# Fitting a nanobody to ribosome-binding factor A

How can a binder grip a surface where charged side chains, exposed backbone and nonpolar patches lie side by side? Each polar group it buries gives up water and needs a new partner, while each nonpolar patch needs a matching shape. Here that surface belongs to ribosome-binding factor A from the Patescibacteria group, and the binder is a nanobody. Every structure and binding outcome below is computed, not measured.

Target sequence: MSRMEQVNELLRGELANLISREITLDNGLITIIYVKCSPNLNQATVGISVLPETMSGTALRALRKHSSGFSGILKKKISLKFIPKFRWVVDSQERYAVEIDNAINEINKRDD

Starting nanobody: EVQLVESGGGLVQAGGSLRLSCVASGITISNRQIAWYRQPPGNERDWVATINGRGTAYADSVKGRFTVSRDNAKNTLYLQMNSLEPEDTATYYCWDQRNRIWGQGTLVTVSS

Predicted structure:
């Protein structure tokens, strides 16, 4: 409905496509739970679920390693003027981590 | 040499069911991450589902209607597709990310 919700859903679908295509853990499974872009579209928080939870660190490292590559592919594929920087968080056990990330974003909001 | 061969596609009426097979050679599929993708006519390949040793994940558009399973004795992955809709019309592919190998695809056509 809103432009932001449309962007979030577009990125969710595209990132799920790329993750399945580019990343394998064999003993771990990554699922995207949500995408939430910042109001200025500079950053997007991507909530993931990892099975088993013990693979969460490995999954995050793989996602962070591929982030710039994902951005490059998406720039060519979708018509957004800018692709937000992705911030990966584990959702099912990381509600507190999401709250901390939101607080950091509020702290880093400066009139620069 | 690693190969993935899809089969089981065909013409089916809306509301119907099909089971696709993906036979692997050169690799053992048990615990291995393999994904199903589909390419609707005139569109890019979209992720459908992924299976590995820990579980399965599904795209929102197919959740509740499609089920991935495997038969380790036959080294074969299955995609059970129920409640098919015309929007499910596509060529369906298996993807092995570790070897970066696609199968040849199997065409599914869902008529109204």
């Amino acid at each position: 409905m809103s432009r932001m919700e449309q962007v979030n859903e577009l990125l969710r679908g595209e990132l799920a496509n790329l993750i399945s295509r580019e990343i394998t853990l064999d003993n771990g499974l990554i699922t995207i739970i949500y995408v939430k872009c910042s109001p200025n579209l500079n950053q997007a928080t991507v909530g993931i679920s990892v099975l088993p939870e013990t693979m969460s660190g490995t999954a995050l490292r793989a996602l962070r390693k591929h982030s710039s590559g994902f951005s490059g592919i998406l720039k060519k594929k979708i018509s957004l003027k800018f692709i937000p920087k992705f911030r990966w968080v584990v959702d099912s056990q990381e509600r507190y981590a999401v709250e901390i990330d939101n607080a950091i974003n509020e702290i880093n909001k400066r009139d620069d | 040499e690693v190969q993935l061969v899809e089969s089981g596609g065909g013409l089916v009426q809306a509301g119907g069911s099909l089971r696709l097979s993906c036979v692997a050679s050169g690799i053992t599929i048990s615990n291995r991450q393999i994904a199903w993708y589909r390419q609707p006519p005139g569109n890019e390949r979209d992720w459908v589902a992924t299976i590995n040793g820990r579980g399965t994940a599904y795209a929102d558009s197919v959740k509740g209607r499609f089920t991935v399973s495997r038969d380790n004795a036959k080294n074969t992955l299955y995609l059970q597709m129920n409640s098919l809709e015309p929007e499910d019309t596509a060529t369906y592919y298996c993807w092995d990310q570790r070897n970066r190998i696609w199968g040849q695809g199997t065409l599914v056509t869902v008529s109204s």

Numbering runs sequentially along each chain rather than by an antibody scheme. Substitutions are always in the nanobody, whose variable loops are called CDRs. Each candidate is compared with the parent sequence, meaning the best design so far.

## 1. R98→N

Problem: R98 in CDR3 rests against target T24 and forms a salt bridge with target D26. Is R98→N a neutral change for binding?

Solution: No, it is predicted to be detrimental, and the parent stays. No reliable pose emerges. Asparagine is shorter and uncharged, so losing the salt bridge is a likely cause.

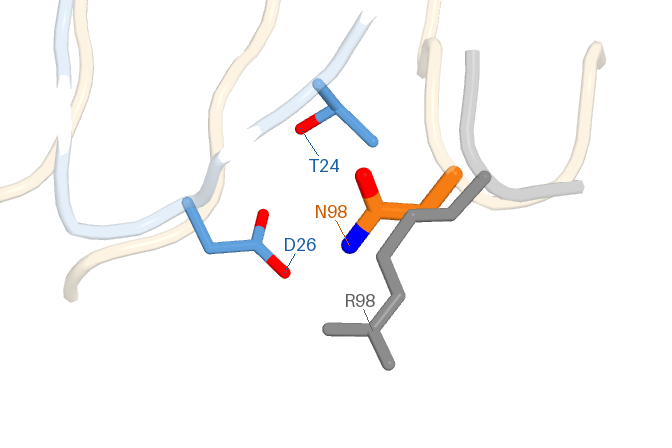
R98→N overlaid on the parent pose near target T24 and D26, with the old side chain gray, the new one orange and target residues blue. These views use one predicted model apiece and draw its polar contacts as dashes; the text follows the consensus of the predictions, so the two can differ.

## 2. N31→G and R100→S

Problem: N31 in CDR1 grazes target D26, and R100 in CDR3 forms a salt bridge with target E22. Will N31→G with R100→S let the binder engage more strongly?

Solution: No, far less strongly in the model, and both are dropped. The pose is uncertain. A lost charge pair or a looser CDR1 could be responsible, but their effects cannot be separated.

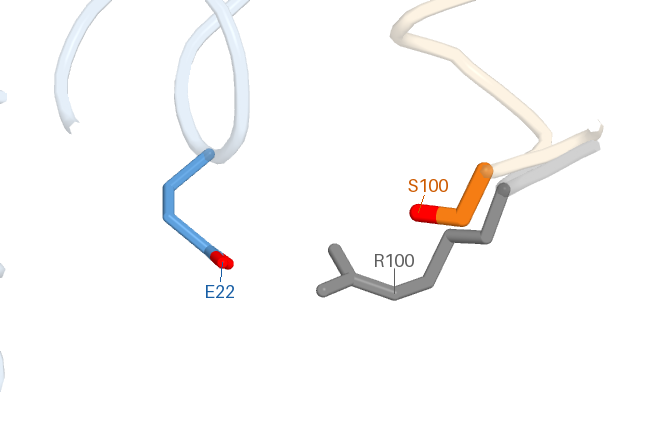
R100→S overlaid on the parent pose beside target E22.

## 3. N52→L

Problem: N52 in CDR2 lies against target D26 and L29 and hydrogen-bonds to the backbone of G28. We need a binder at least as good as the parent. Does N52→L clear that bar?

Solution: No, it is predicted to fall far short and is discarded. The model cannot place it with confidence. Leucine is similar in size but has no amide, probably leaving the target backbone without a partner.

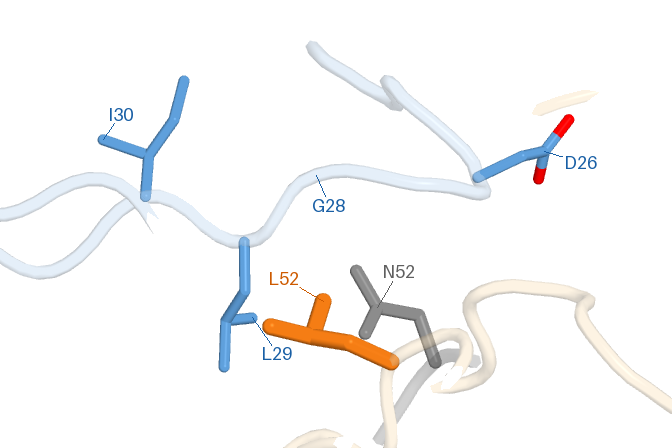
N52→L overlaid on the parent pose near target D26, G28 and L29.

## 4. G53→E

Problem: G53 in CDR2 makes a backbone-to-backbone hydrogen bond with target D26. Is G53→E neutral for binding?

Solution: No, it is computed to be detrimental, so glycine stays. No dependable pose is found. A side chain may crowd this close approach, and a negative charge beside target D26 could add repulsion.

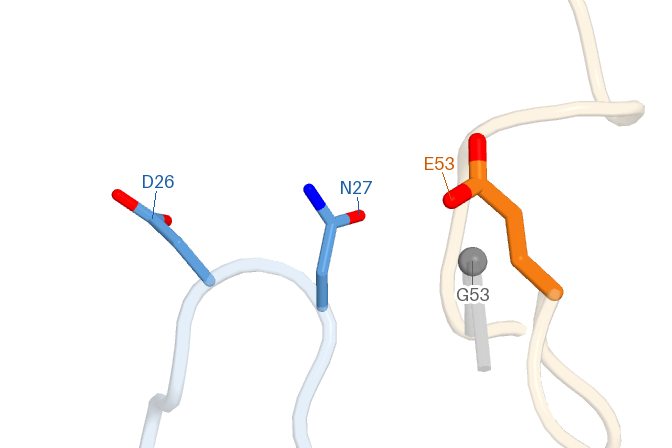
G53→E near target D26 and N27.

## 5. R32→N

Problem: R32 in CDR1 only brushes target D26. Will R32→N strengthen engagement?

Solution: No, predicted binding weakens, and the parent is kept. The placement is unresolved, and so faint a contact explains little. Arginine may attract target D26 from a distance or support its own loop.

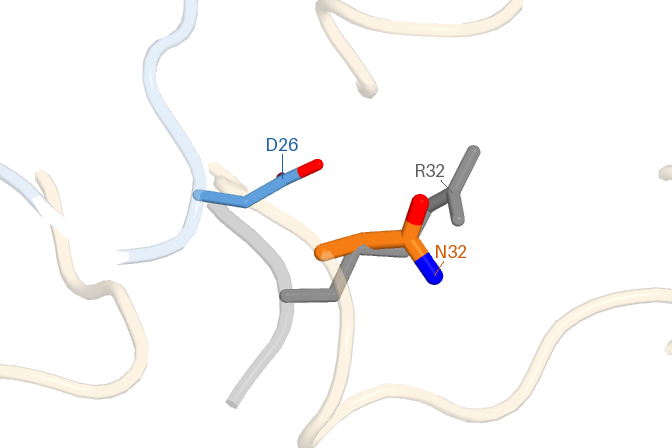
R32→N overlaid on the parent pose beside target D26.

## 6. G53→T

Problem: Glycine 53 meets target D26 through its backbone. Does G53→T at least match the parent?

Solution: No, it falls short in the prediction and is set aside, with no trustworthy pose. Since neutral threonine and charged glutamate both do worse, glycine's small size or backbone freedom is probably what counts.

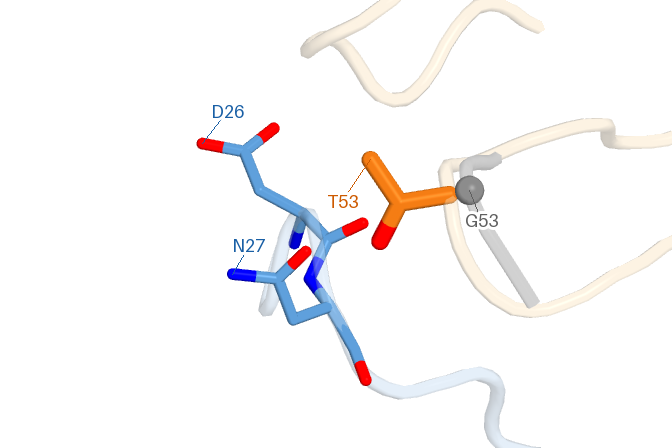
G53→T overlaid on the parent pose near target D26 and N27.

## 7. Q33→P

Problem: Q33 in CDR1 hydrogen-bonds to the backbone of target I23, leans on T24 and uses its own backbone to bond with D26. Is Q33→P a neutral change?

Solution: No, it is expected to harm binding and is not kept. The complex cannot be modelled reliably. Proline lacks both the side-chain amide and a backbone NH, so it may break either hydrogen bond.

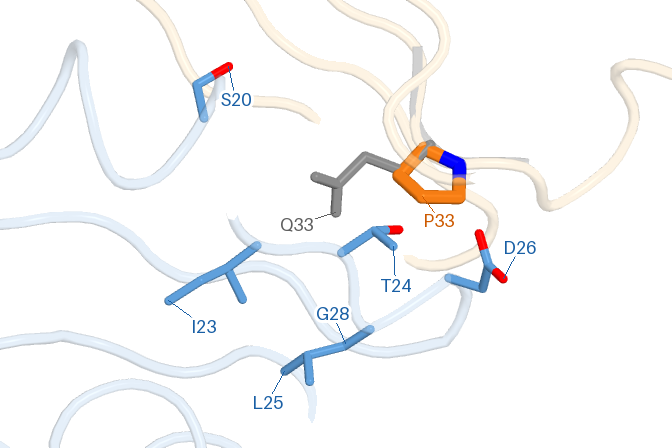
Q33→P overlaid on the parent pose near target I23, T24 and D26.

## 8. Q33→L

Problem: Q33→L puts a nonpolar side chain where glutamine meets target I23, T24 and D26. Will the binder engage more strongly?

Solution: No, less strongly by prediction, and glutamine remains. The pose is again uncertain. Leucine keeps the backbone NH, which points to the missing side-chain amide as a cost it shares with proline.

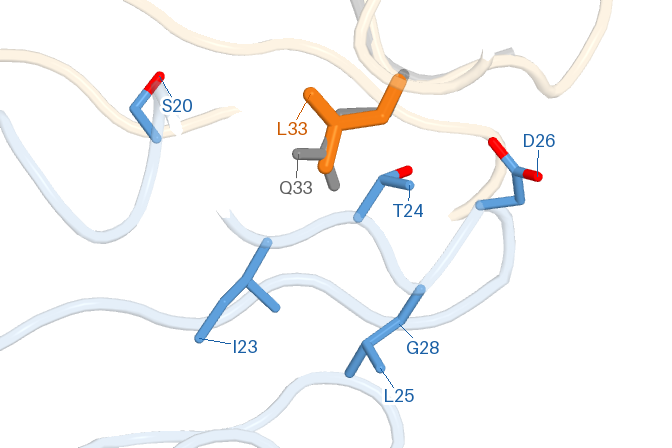
Q33→L overlaid on the parent pose near target I23, T24 and D26.

## 9. N52→D

Problem: N52→D keeps the shape of the residue that touches target D26, G28 and L29 but adds a negative charge. Is this candidate at least as good as the parent?

Solution: No, it is predicted to be far worse and is dropped. No convincing pose appears. Like leucine, aspartate has no side-chain hydrogen-bond donor, the likely requirement here. It may also repel target D26.

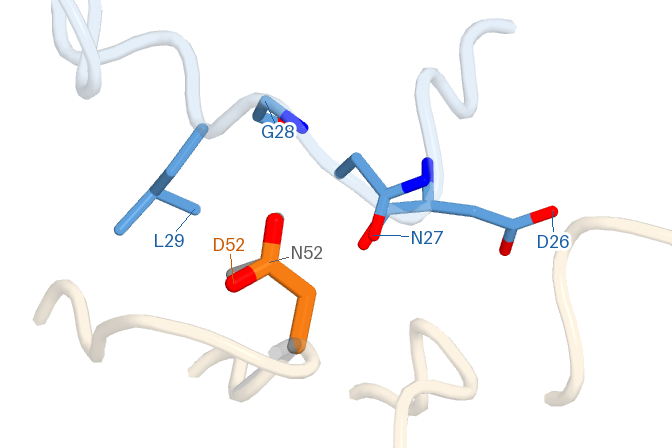
N52→D overlaid on the parent pose near target D26, G28 and L29.

## 10. Q97→R

Problem: Q97 in CDR3 contacts target E22 and T24 and hydrogen-bonds to the E22 backbone. Is Q97→R neutral for binding?

Solution: No, the modelled effect is detrimental, and the parent stands. The binder's position is unclear. Although target E22 is acidic, arginine may be too long here or sit too near target R21.

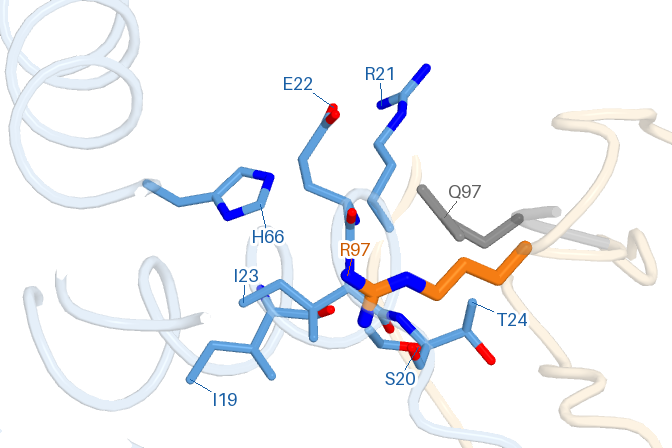
Q97→R overlaid on the parent pose near target R21, E22 and T24.

## 11. T56→V and Y58→N

Problem: In CDR2, T56 skims target L29, while Y58 has no lasting target contact. Will T56→V with Y58→N strengthen engagement?

Solution: Yes, predicted binding improves, and both enter the parent sequence. V56 still only skims target L29, and N58 makes no consistent contact. The contacts do not explain the gain, and neither substitution can be credited alone.

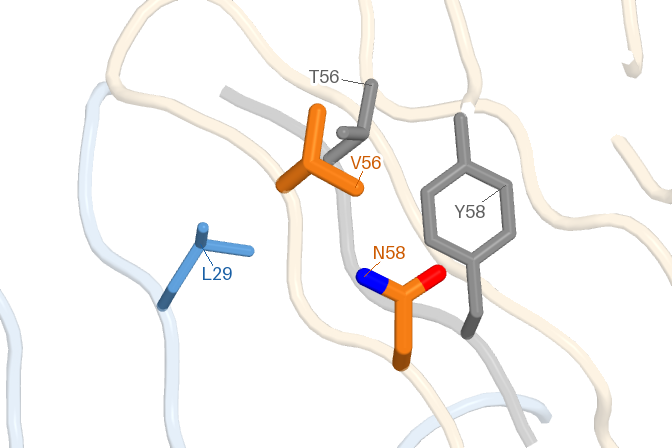
T56→V and Y58→N, shown with target L29.

## 12. A57→G

Problem: A57 in CDR2 lightly touches target L29 and T31. Does A57→G meet the bar set by the new parent?

Solution: No, it is computed to fall far short, so alanine stays. No firm pose results. The loss is large for such light contacts, suggesting that the methyl group also steadies the binder's backbone.

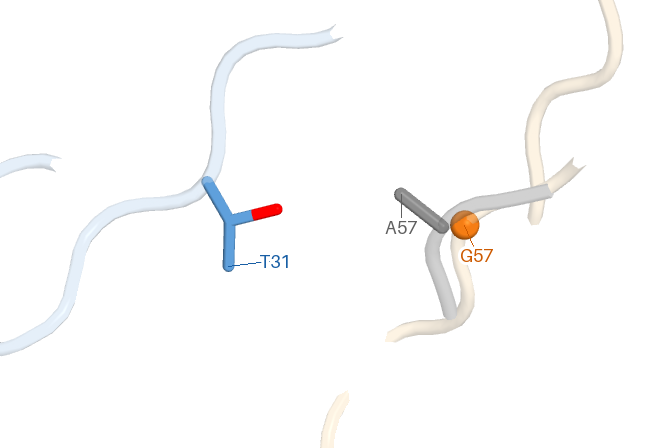
A57→G overlaid on the parent pose beside target T31.

## 13. Q97→T

Problem: In the current parent, Q97 rests on target R21 and E22 and hydrogen-bonds to T24 and the E22 backbone. Is Q97→T a neutral change?

Solution: No, it is predicted to be beneficial and is carried forward. T97 bonds to the backbone of target S20 and nestles against E22 and I23. Binder Q33 and N52 also gain hydrogen bonds to the backbone of target L25. The shorter side chain may let the surfaces fit more closely.

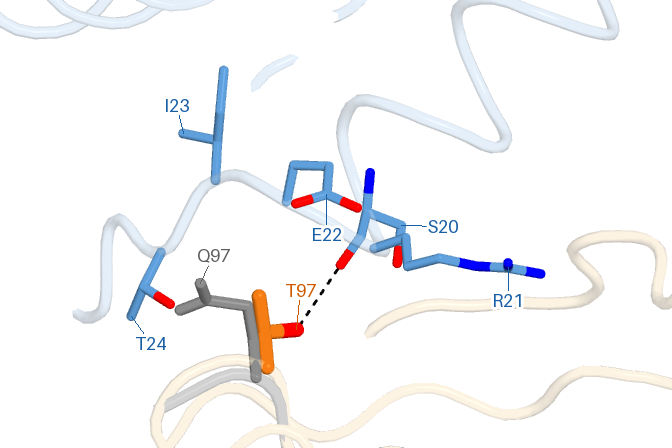
Q97→T beside target S20, E22 and I23.

## 14. R98→A

Problem: R98 still forms its salt bridge with target D26. Will R98→A let the binder engage more strongly?

Solution: No, far less strongly in the calculation, and arginine is retained. The model settles on no clear pose. As with asparagine, the likely cost is the lost positive charge opposite target D26.

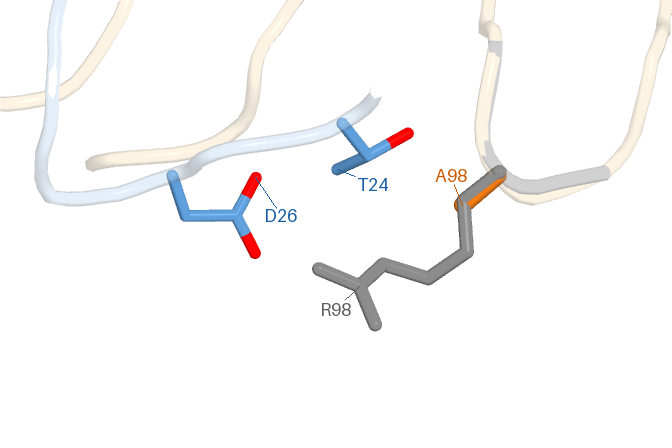
R98→A overlaid on the parent pose near target T24 and D26.

## 15. W95→E

Problem: W95, at the base of CDR3, lies against target R21 and hydrogen-bonds to its backbone. Does W95→E at least equal the parent?

Solution: No, predicted binding is far weaker, and the candidate is discarded. Its pose is unreliable. Glutamate could in principle pair with arginine, but it probably cannot replace tryptophan's broad ring and NH donor.

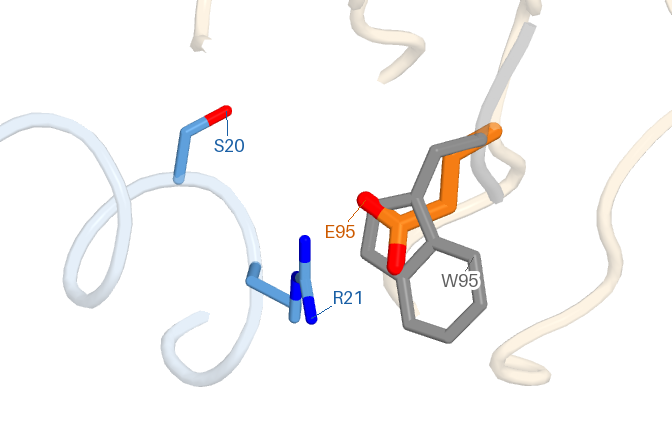
W95→E overlaid on the parent pose near target S20 and R21.

## 16. R98→Q and R100→S

Problem: Binder R98 and R100 form salt bridges with target D26 and E22, respectively. Is R98→Q with R100→S neutral for binding?

Solution: No, the pair is predicted to be highly detrimental and is dropped. No credible pose is obtained. Removing both positive charges plausibly weakens attraction to this acidic stretch, though each one's share is unknown.

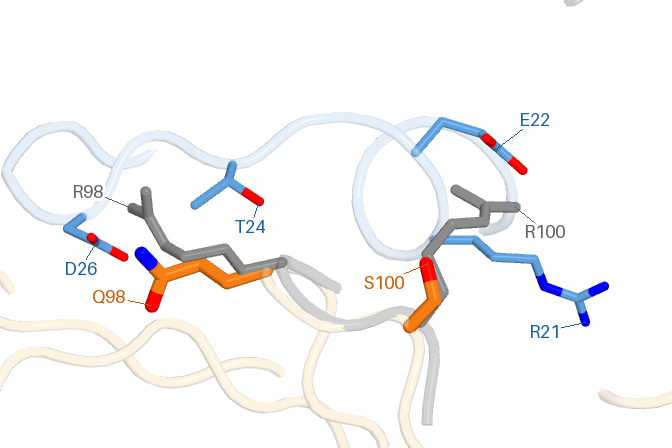
R98→Q and R100→S overlaid on the parent pose near target E22 and D26.

## 17. G55→L

Problem: G55 in CDR2 makes only glancing contact with target L29. Will G55→L strengthen engagement?

Solution: Yes, greatly in the model, and it joins the parent sequence. L55 packs against target G28, L29 and L51, and covering this nonpolar patch probably drives the gain.

The pose also shifts. Binder Q33 loses its bonds to target L25 and D26 but gains one to the S20 backbone. Binder Y37 gains packing and D46 a hydrogen bond with target N17, while binder W47 stops packing against target S20.

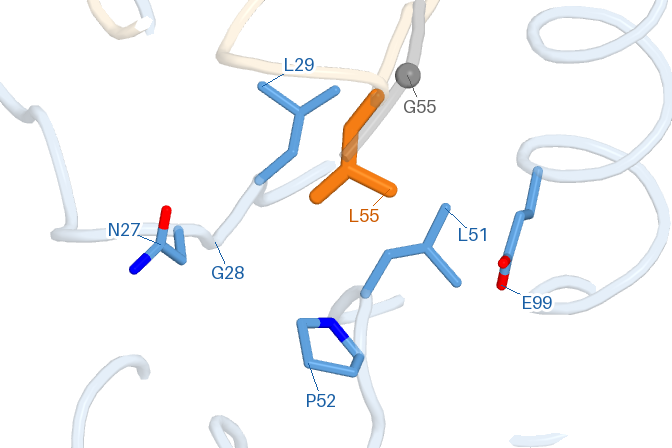
G55→L near target G28, L29 and L51, with the old binder overlaid on the new pose.

## 18. V56→I and A57→L

Problem: V56 grazes target L29, and A57 now sits snugly against it. Does V56→I with A57→L clear the parent's bar?

Solution: No, it is predicted to fall short, and neither is kept. I56 only brushes target L29, V98 and I100, while L57 rests on T31 instead of L29. Binder W47 and N52 gain packing on target S20 and L29, respectively, but the Y37 packing and D46 bond with target N17 disappear. The combined bulk may nudge the binder off its seat.

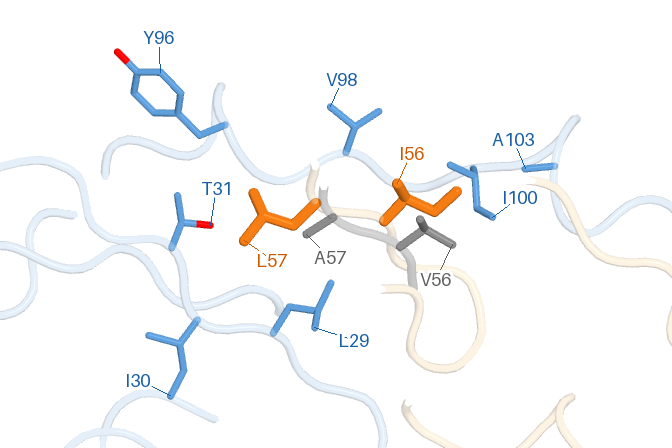
V56→I and A57→L near target L29, T31, V98 and I100.

## 19. V56→T and T97→Q

Problem: V56 lightly touches target L29. T97 bonds to the backbone of target S20 and packs against E22, I23 and T24. Are the reversions V56→T and T97→Q together neutral for binding?

Solution: No, they are computed to be detrimental, so the parent stays. The pose moves, and binder W47 regains packing on target S20. T56 still grazes target L29, while Q97 bonds to T24 and the E22 backbone, giving up S20 and I23. This fits the earlier preference for threonine at 97, though position 56 may contribute.

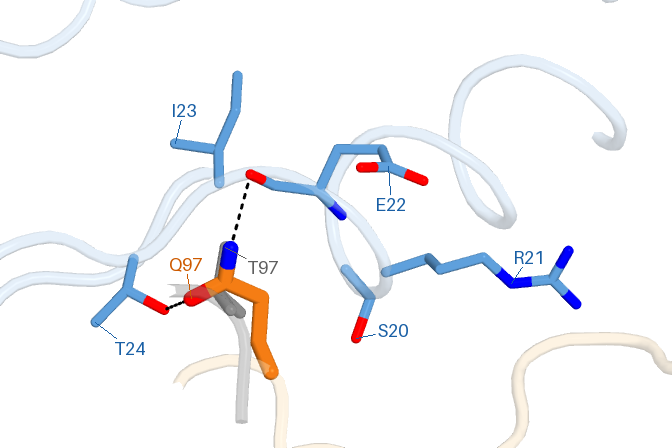
T97→Q near target S20, E22, I23 and T24.

## The resulting design

The best design is candidate 17, carrying G55→L, T56→V, Y58→N and Q97→T. It is predicted to bind far better than the starting nanobody, and its interface is modelled with confidence.

Final sequence: EVQLVESGGGLVQAGGSLRLSCVASGITISNRQIAWYRQPPGNERDWVATINGRLVANADSVKGRFTVSRDNAKNTLYLQMNSLEPEDTATYYCWDTRNRIWGQGTLVTVSS

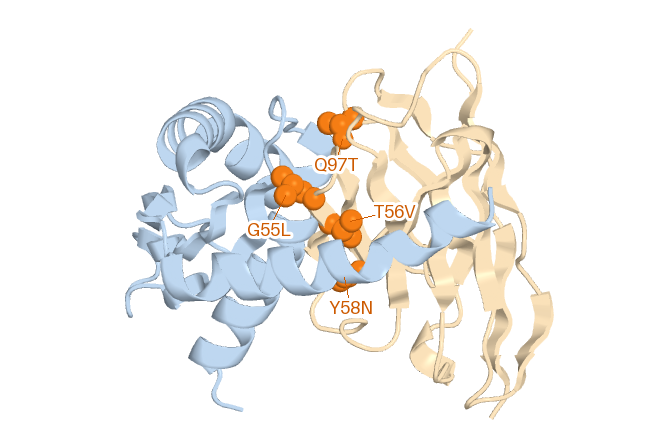
The final complex, with the target pale blue, the binder pale orange and the side chains that differ from the start as orange spheres.

## What this target wants from a binder

The predictions favor hydrogen-bond partners for the exposed backbone from target S20 to G28: amides at binder 33 and 52, tryptophan at 95 and compact threonine at 97. They also favor leucine at binder 55 to cover target L29 and L51, with alanine at 57 and glycine at 53. V56 and N58 are supported only as a pair.

Positive charge appears to suit the target's acidic residues. Binder R100 pairs with target E22, although it is never changed alone. Arginine is also preferred at binder 32 and 98, even though neither makes a steady contact in the final model.

The framework, untested here, supplies the rest. Binder Y37, D46, W47 and W102, joined by T50 of CDR2, line the target helix from A16 to R21. Binder E44 and D60 form salt bridges with target K77 and R12, while binder D71 sits near the like charge of target D112.

The predictions argue against removing the donors at binder 33, 52 or 95, adding a side chain at 53, neutralizing 32 or 98, placing arginine at 97, trimming 57 to glycine, or enlarging 56 and 57 together.